Reshaping a Minibinder Against a DUF2442 Domain

The target is a DUF2442 domain-containing protein from Methylococcales, possibly one domain of a longer chain: MSSSKLGKHISEVEVTGITEYGIWILIRGREYFLSYDKFPWFRGQPSEIVCHVREETPGHLYWPKLDVDSSLEIIEHPERFPLVSA

The starting design is a helical minibinder of 91 residues: DSEEVKEEIIEILEEIADIVESGDVDADELYDGIQELLDAVSDNPDLRYLRNEIRELVVDIEKFIGTGGDPEAKEELKDNIEEIIDAVEEN

The site lies mainly on the target's strands, where Trp24, Tyr32 and Phe33 sit beside the charged Arg30 and Glu31. Loops contribute Tyr21, Asp37 and Lys38, and helical residues including Ile75 and Pro78 lie nearby. The binder faces this surface with its second and third helices. All structures and outcomes here come from computation, and no affinity has been measured. Each variant is compared with the working design, the best binder up to that point.

The first variant swaps aspartate 28 to glycine, arginine 55 to leucine and valine 59 to leucine. Asp28, in helix 2, forms a salt bridge with target Lys38. In helix 3, Arg55 hydrogen-bonds to target Thr16, rests on Trp24 and pairs with Glu31, while Val59 grazes Tyr21. This variant is predicted to bind more weakly than the starting design and is set aside. It has no reliable pose. Lost charge pairs are a plausible cause, but the swaps cannot be judged separately.

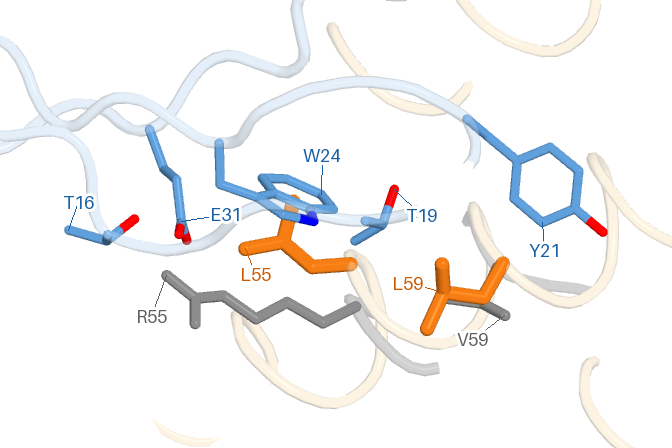
Arginine 55 to leucine and valine 59 to leucine, overlaid on the earlier pose near target Tyr21, Trp24 and Glu31, with old side chains gray, new ones orange and target residues blue. Here and below, any dashes link polar atoms that lie close in one sampled model; the discussion ignores those that don't recur across predictions.

Glutamine 35 to asparagine alters a helix 2 residue that hydrogen-bonds to the backbone of target Glu31. For this variant, predicted binding deteriorates, and the starting design stays. The placement is again uncertain. Asparagine keeps the amide but is one carbon shorter, so it may fail to reach the strand.

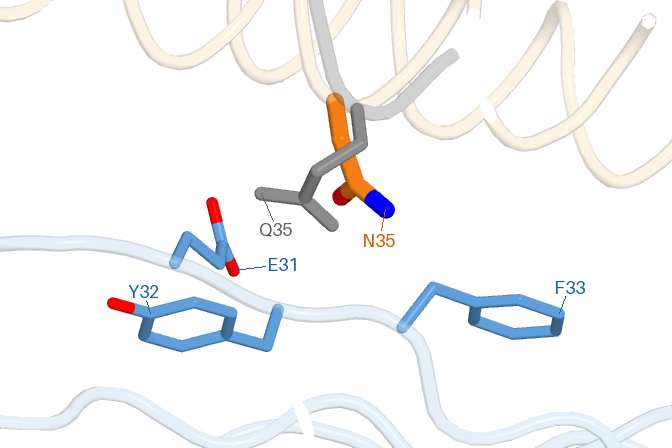
Glutamine 35 to asparagine, overlaid on the earlier pose beside target Glu31, Tyr32 and Phe33.

Aspartate 39 to isoleucine replaces a helix 2 salt bridge partner of target Arg30. If the binder takes on this swap, its engagement is expected to be greatly enhanced, and the variant becomes the working design. Ile39 packs against target Arg30 and Tyr32. Elsewhere, binder Tyr31 now meets target Lys38 and Pro78 and hydrogen-bonds to the Ile75 backbone. Arginine has a long hydrocarbon stem, and covering it and the neighboring ring is probably worth more than an exposed charge pair.

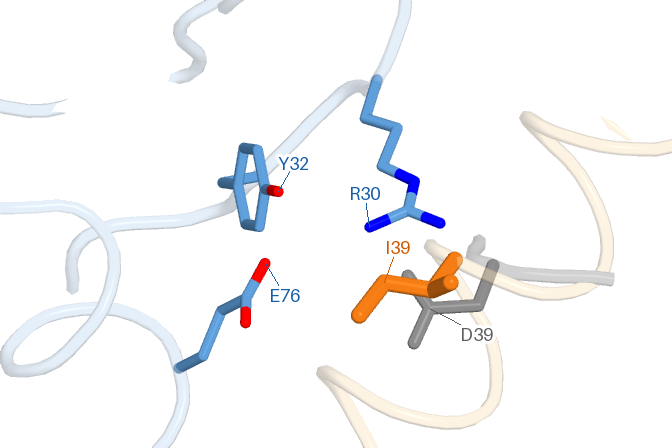
Aspartate 39 to isoleucine, with target Arg30, Tyr32 and Glu76.

Tyrosine 31 to leucine changes the helix 2 residue that has those new contacts and also touches target Phe39. Think of this swap as a large predicted downgrade, which is not kept. Leu31 finds no lasting partner. Binder Gln35 gains packing on target Tyr32 but loses a hydrogen bond to the Phe33 backbone, and binder Leu38 leaves Tyr32. In this particular design, the tyrosine's reach and hydroxyl seem to steady the helix against the target.

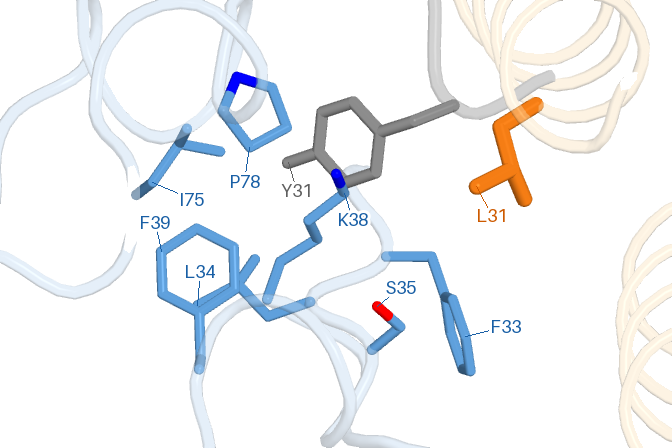
Tyrosine 31 to leucine, with target Lys38, Phe39, Ile75 and Pro78.

The next variant swaps aspartate 43 to tyrosine, at a helix 2 position that pairs with target Arg30. It is predicted to bind far more weakly than the working design and is dropped. No dependable pose emerges. A neutral ring cannot form the salt bridge, suggesting that Arg30 still needs an acidic partner here.

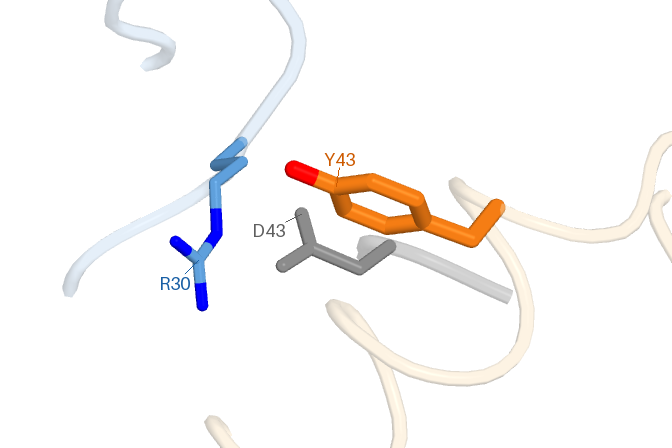
Aspartate 43 to tyrosine, with target Arg30.

Aspartate 32 to tyrosine, isoleucine 39 to phenylalanine and glutamate 62 to aspartate come together. Asp32, in helix 2, sits near the like charge of target Glu79, and Ile39 covers Arg30 and Tyr32. Glu62, in helix 3, lies against target Tyr21, Phe33 and Ser35. For this variant, binding probably deteriorates, so the working design stands. The modelled pose shifts: binder Tyr32 meets target Phe33, Phe39 keeps the isoleucine's partners, and Asp62 touches Thr19. Binder Asp28 trades target Lys38 for the repelling Asp37, while binder Tyr31 leaves Lys38 and Ile75 for Tyr21 and Phe33. This rearrangement may explain the loss, though no single swap can be blamed.

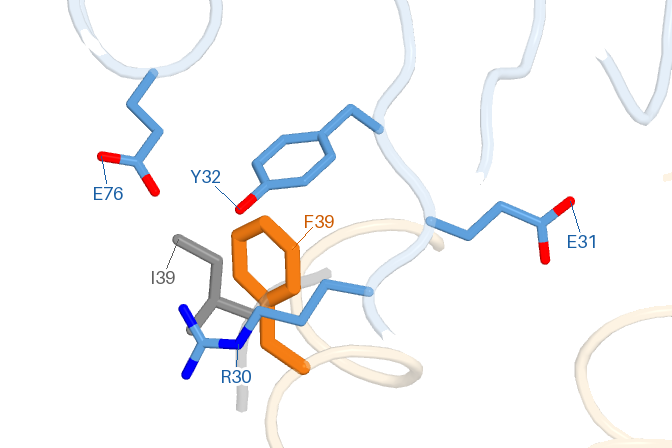
Isoleucine 39 to phenylalanine, with target Arg30, Glu31 and Tyr32.

Leucine 38 to serine changes a helix 2 residue that packs against target Trp24 and Tyr32. With this swap, engagement is predicted to be enhanced, and the variant becomes the working design. Ser38 hydrogen-bonds to the backbone of target Glu31. A small hydroxyl side chain may let the helix settle closer while satisfying a backbone group that leucine cannot.

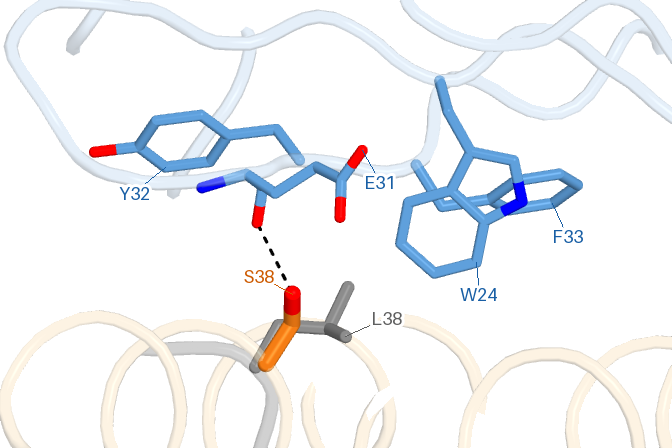
Leucine 38 to serine, with target Trp24, Glu31, Tyr32 and Phe33.

Helix 3 now receives valine 58 to alanine, glutamate 62 to methionine and glycine 66 to histidine. Val58 rests on target Trp24 and Phe33, Glu62 lies on Tyr21 and Phe33 near the like charge of Asp37, and Gly66 has no regular partner. Think of the set as a predicted upgrade, carried forward whole. Ala58 keeps Trp24, Met62 covers Tyr21 and Phe33, and His66 packs on Tyr21 and hydrogen-bonds to Asp37. Binder Tyr31 and Gln35 also gain packing on target Phe33, and Ile34 on Trp24. Methionine suits aromatic rings and removes a repulsion, while histidine extends the interface. Either could help, but the credit belongs to the group.

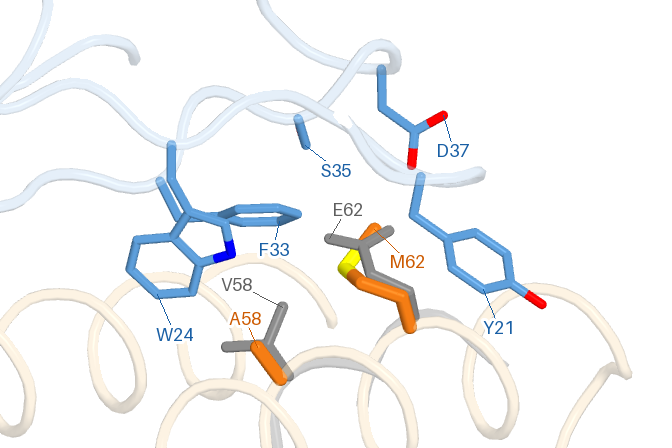
Glutamate 62 to methionine and valine 58 to alanine, with target Tyr21, Trp24, Phe33 and Asp37.

Isoleucine 54 to valine trims a helix 3 residue that only brushes target Trp24. This variant is predicted to bind about as strongly as the working design, which stays. Val54 makes the same faint contact, so the missing methyl group probably contributes little.

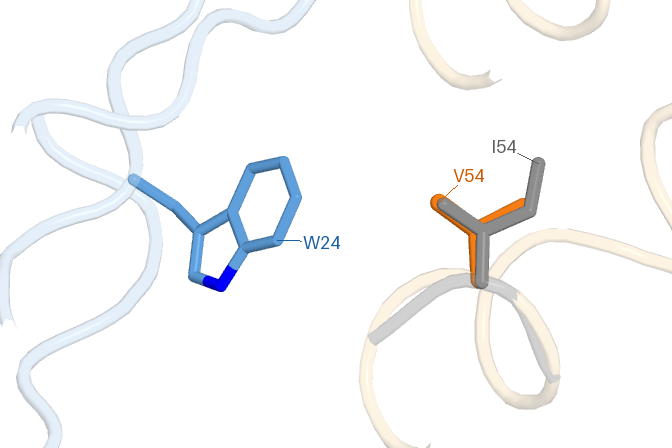
Isoleucine 54 to valine, with target Trp24.

The following variant combines valine 20 to alanine, aspartate 24 to isoleucine and tyrosine 31 to leucine. Val20, in helix 1, and Asp24, in a loop, make no lasting contact. Tyr31 by now hydrogen-bonds to the backbone of target Phe33 and packs on Phe33, Ser35 and Lys38. For this variant, binding probably persists about unchanged, and the swaps are not adopted. Ala20 and Ile24 stay clear of the target, while Leu31 touches Phe33. Binder Met62 gains target Ser35 and His66 packs on Asp37, but Ile34 loses Phe33 and Ser38 loses Trp24. The same leucine was costly earlier, so the intervening changes may have reduced reliance on the tyrosine, although the accompanying swaps cloud the comparison.

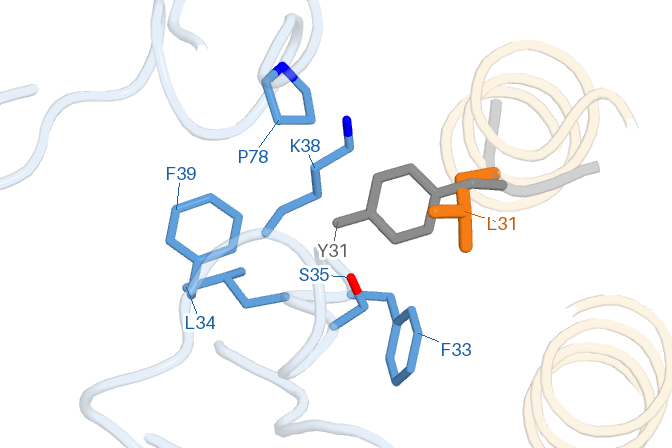
Tyrosine 31 to leucine, with target Phe33, Ser35 and Lys38.

Serine 38 to alanine, aspartate 43 to glycine and arginine 51 to phenylalanine are tested together. Ser38 touches target Trp24 and bonds to the Glu31 backbone, Asp43 pairs with Arg30, and Arg51, in helix 3, pairs with Glu31. If the binder takes on these swaps, its engagement will likely be severely impaired, so they are discarded. Ala38 keeps Trp24, Gly43 scarcely reaches Arg30, and Phe51 lies on Trp24 and Glu31. Binder Tyr31, Gln35 and Ser42 gain contacts with target Pro78, Ile75 and Glu31, respectively. These apparently cannot repay the lost hydrogen bond and salt bridges, whose individual worth remains unresolved.

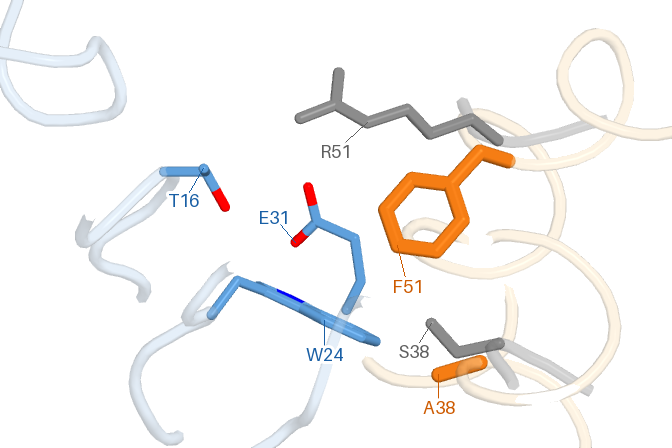
Serine 38 to alanine and arginine 51 to phenylalanine, with target Thr16, Trp24 and Glu31.

Valine 59 to aspartate puts a charge where helix 3 grazes target Tyr21. Think of it as neutral for predicted binding, leaving the working design in place. Asp59 skims target Thr19 and Tyr21, while binder Arg51 gains packing on Glu31 and Ser38 loses Trp24. The position is probably exposed enough for water to accommodate the charge.

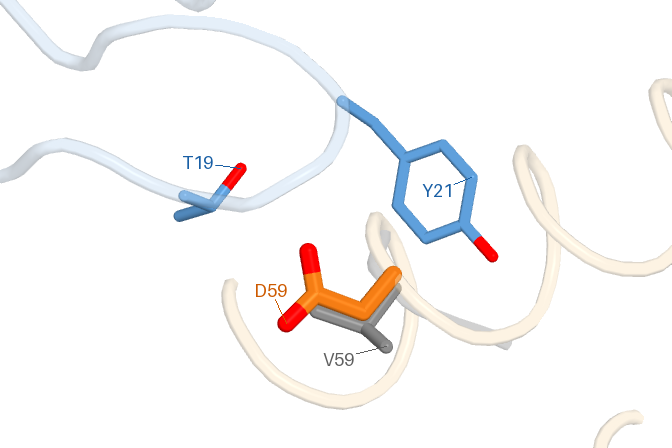
Valine 59 to aspartate, with target Thr19 and Tyr21.

Aspartate 24 to isoleucine is now tested alone, in the binder loop that has no stable contact with the target. This variant is predicted to bind about as well as the working design and is not kept. Ile24 also finds no partner, which likely explains the indifference.

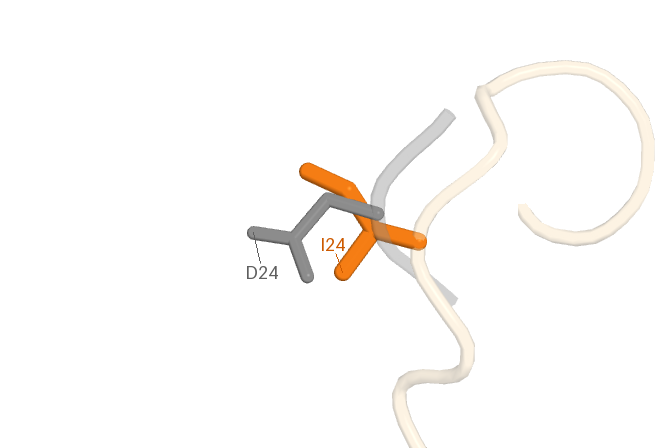
Aspartate 24 to isoleucine, with no target residue near enough to draw.

Tyrosine 31 to glutamine removes the ring that lies against target Phe33, Ser35 and Lys38, along with its backbone hydrogen bond. For this variant, predicted binding is essentially unchanged, and the tyrosine stays. Gln31 hydrogen-bonds to target Ser35. That bond might compensate, or the position may simply matter little in this design.

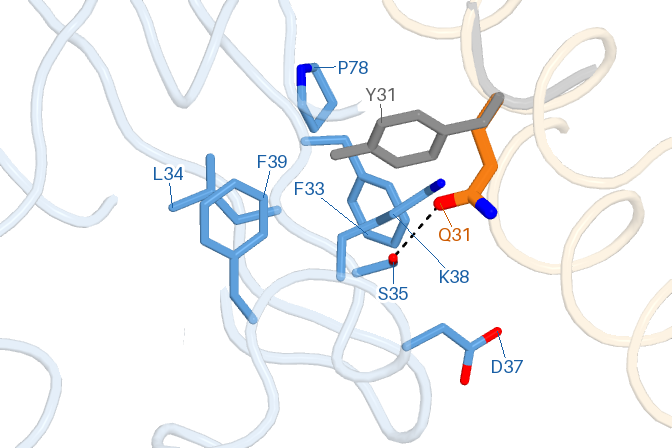
Tyrosine 31 to glutamine, with target Phe33, Ser35 and Lys38.

Tyrosine 31 to alanine cuts the same side chain, with the same partners, back to a methyl group. If the binder takes on this swap, its engagement will likely be preserved, and the working design is unchanged. Ala31 makes no persistent contact, so compensation seems unnecessary. The improvements at binder position 38 and along helix 3 may now hold the pose without the tyrosine.

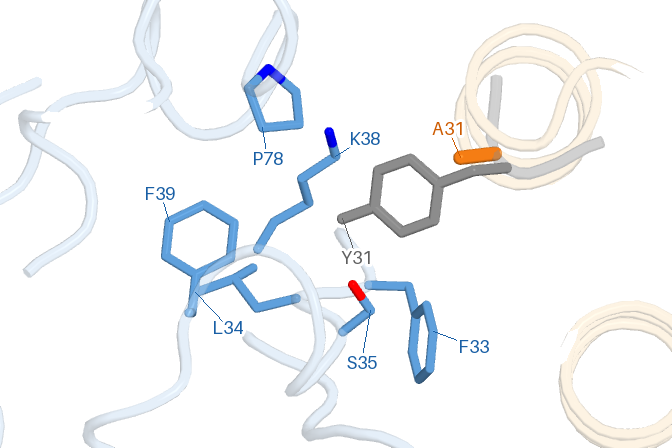
Tyrosine 31 to alanine, with target Phe33, Ser35 and Lys38.

Valine 59 to arginine places a long, positive side chain at the helix 3 position skirting target Tyr21. Think of it as a neutral swap in the prediction, and one not retained. Arg59 packs on Tyr21, while binder Tyr31 exchanges target Lys38 for Pro78 and Ser38 loses Trp24. Tolerance of either charge suggests a peripheral position.

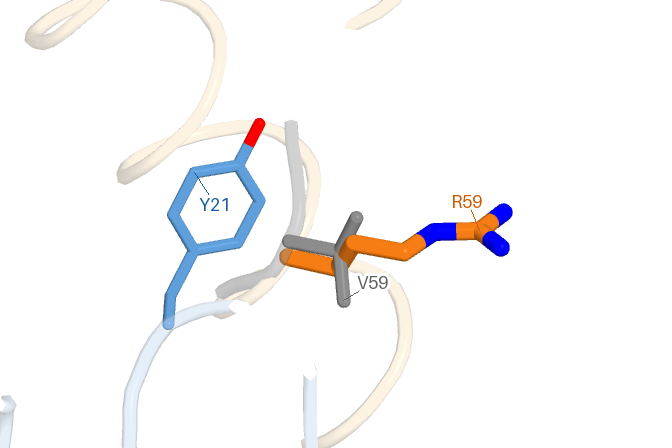
Valine 59 to arginine, with target Tyr21.

The best design overall carries leucine 38 to serine, aspartate 39 to isoleucine, valine 58 to alanine, glutamate 62 to methionine and glycine 66 to histidine. Its interface is confidently modelled, and it is predicted to bind far better than the start: DSEEVKEEIIEILEEIADIVESGDVDADELYDGIQELSIAVSDNPDLRYLRNEIRELAVDIMKFIHTGGDPEAKEELKDNIEEIIDAVEEN

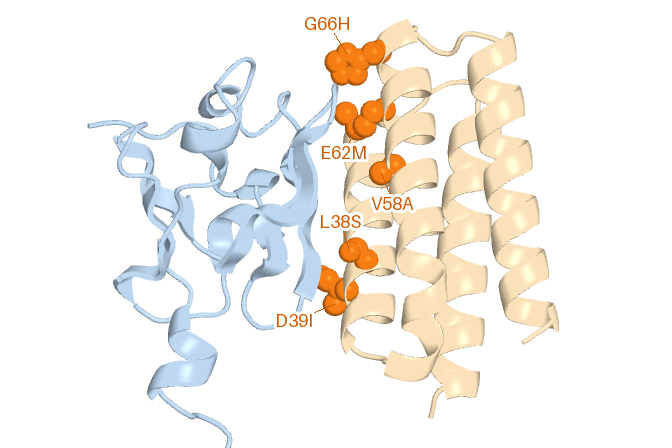
The final complex, with the target pale blue, the binder pale orange and side chains that differ from the start as orange spheres.

Against this target, the predictions favor a binder that covers the aromatic surface while satisfying the backbone and charges around it. On helix 2, they favor branched, hydrophobic isoleucine at 39 over target Arg30 and Tyr32, small polar serine at 38 toward the Glu31 backbone, glutamine at 35 to reach the strand, and aspartate at 43 for Arg30. On helix 3, they favor Ala58, Met62 and His66 as a group, facing target Trp24, Phe33, Tyr21 and Asp37. The salt bridges from binder Asp28 to target Lys38, and from Arg51 and Arg55 to target Glu31, appear worth keeping, though they were removed only in combined swaps.

Binder positions 24, 54 and 59 tolerate the single swaps tried, as does 31 once the rest of the interface has improved. The predictions argue against shortening binder Gln35, replacing Asp43 with a bulky neutral ring, or stripping several polar contacts at once.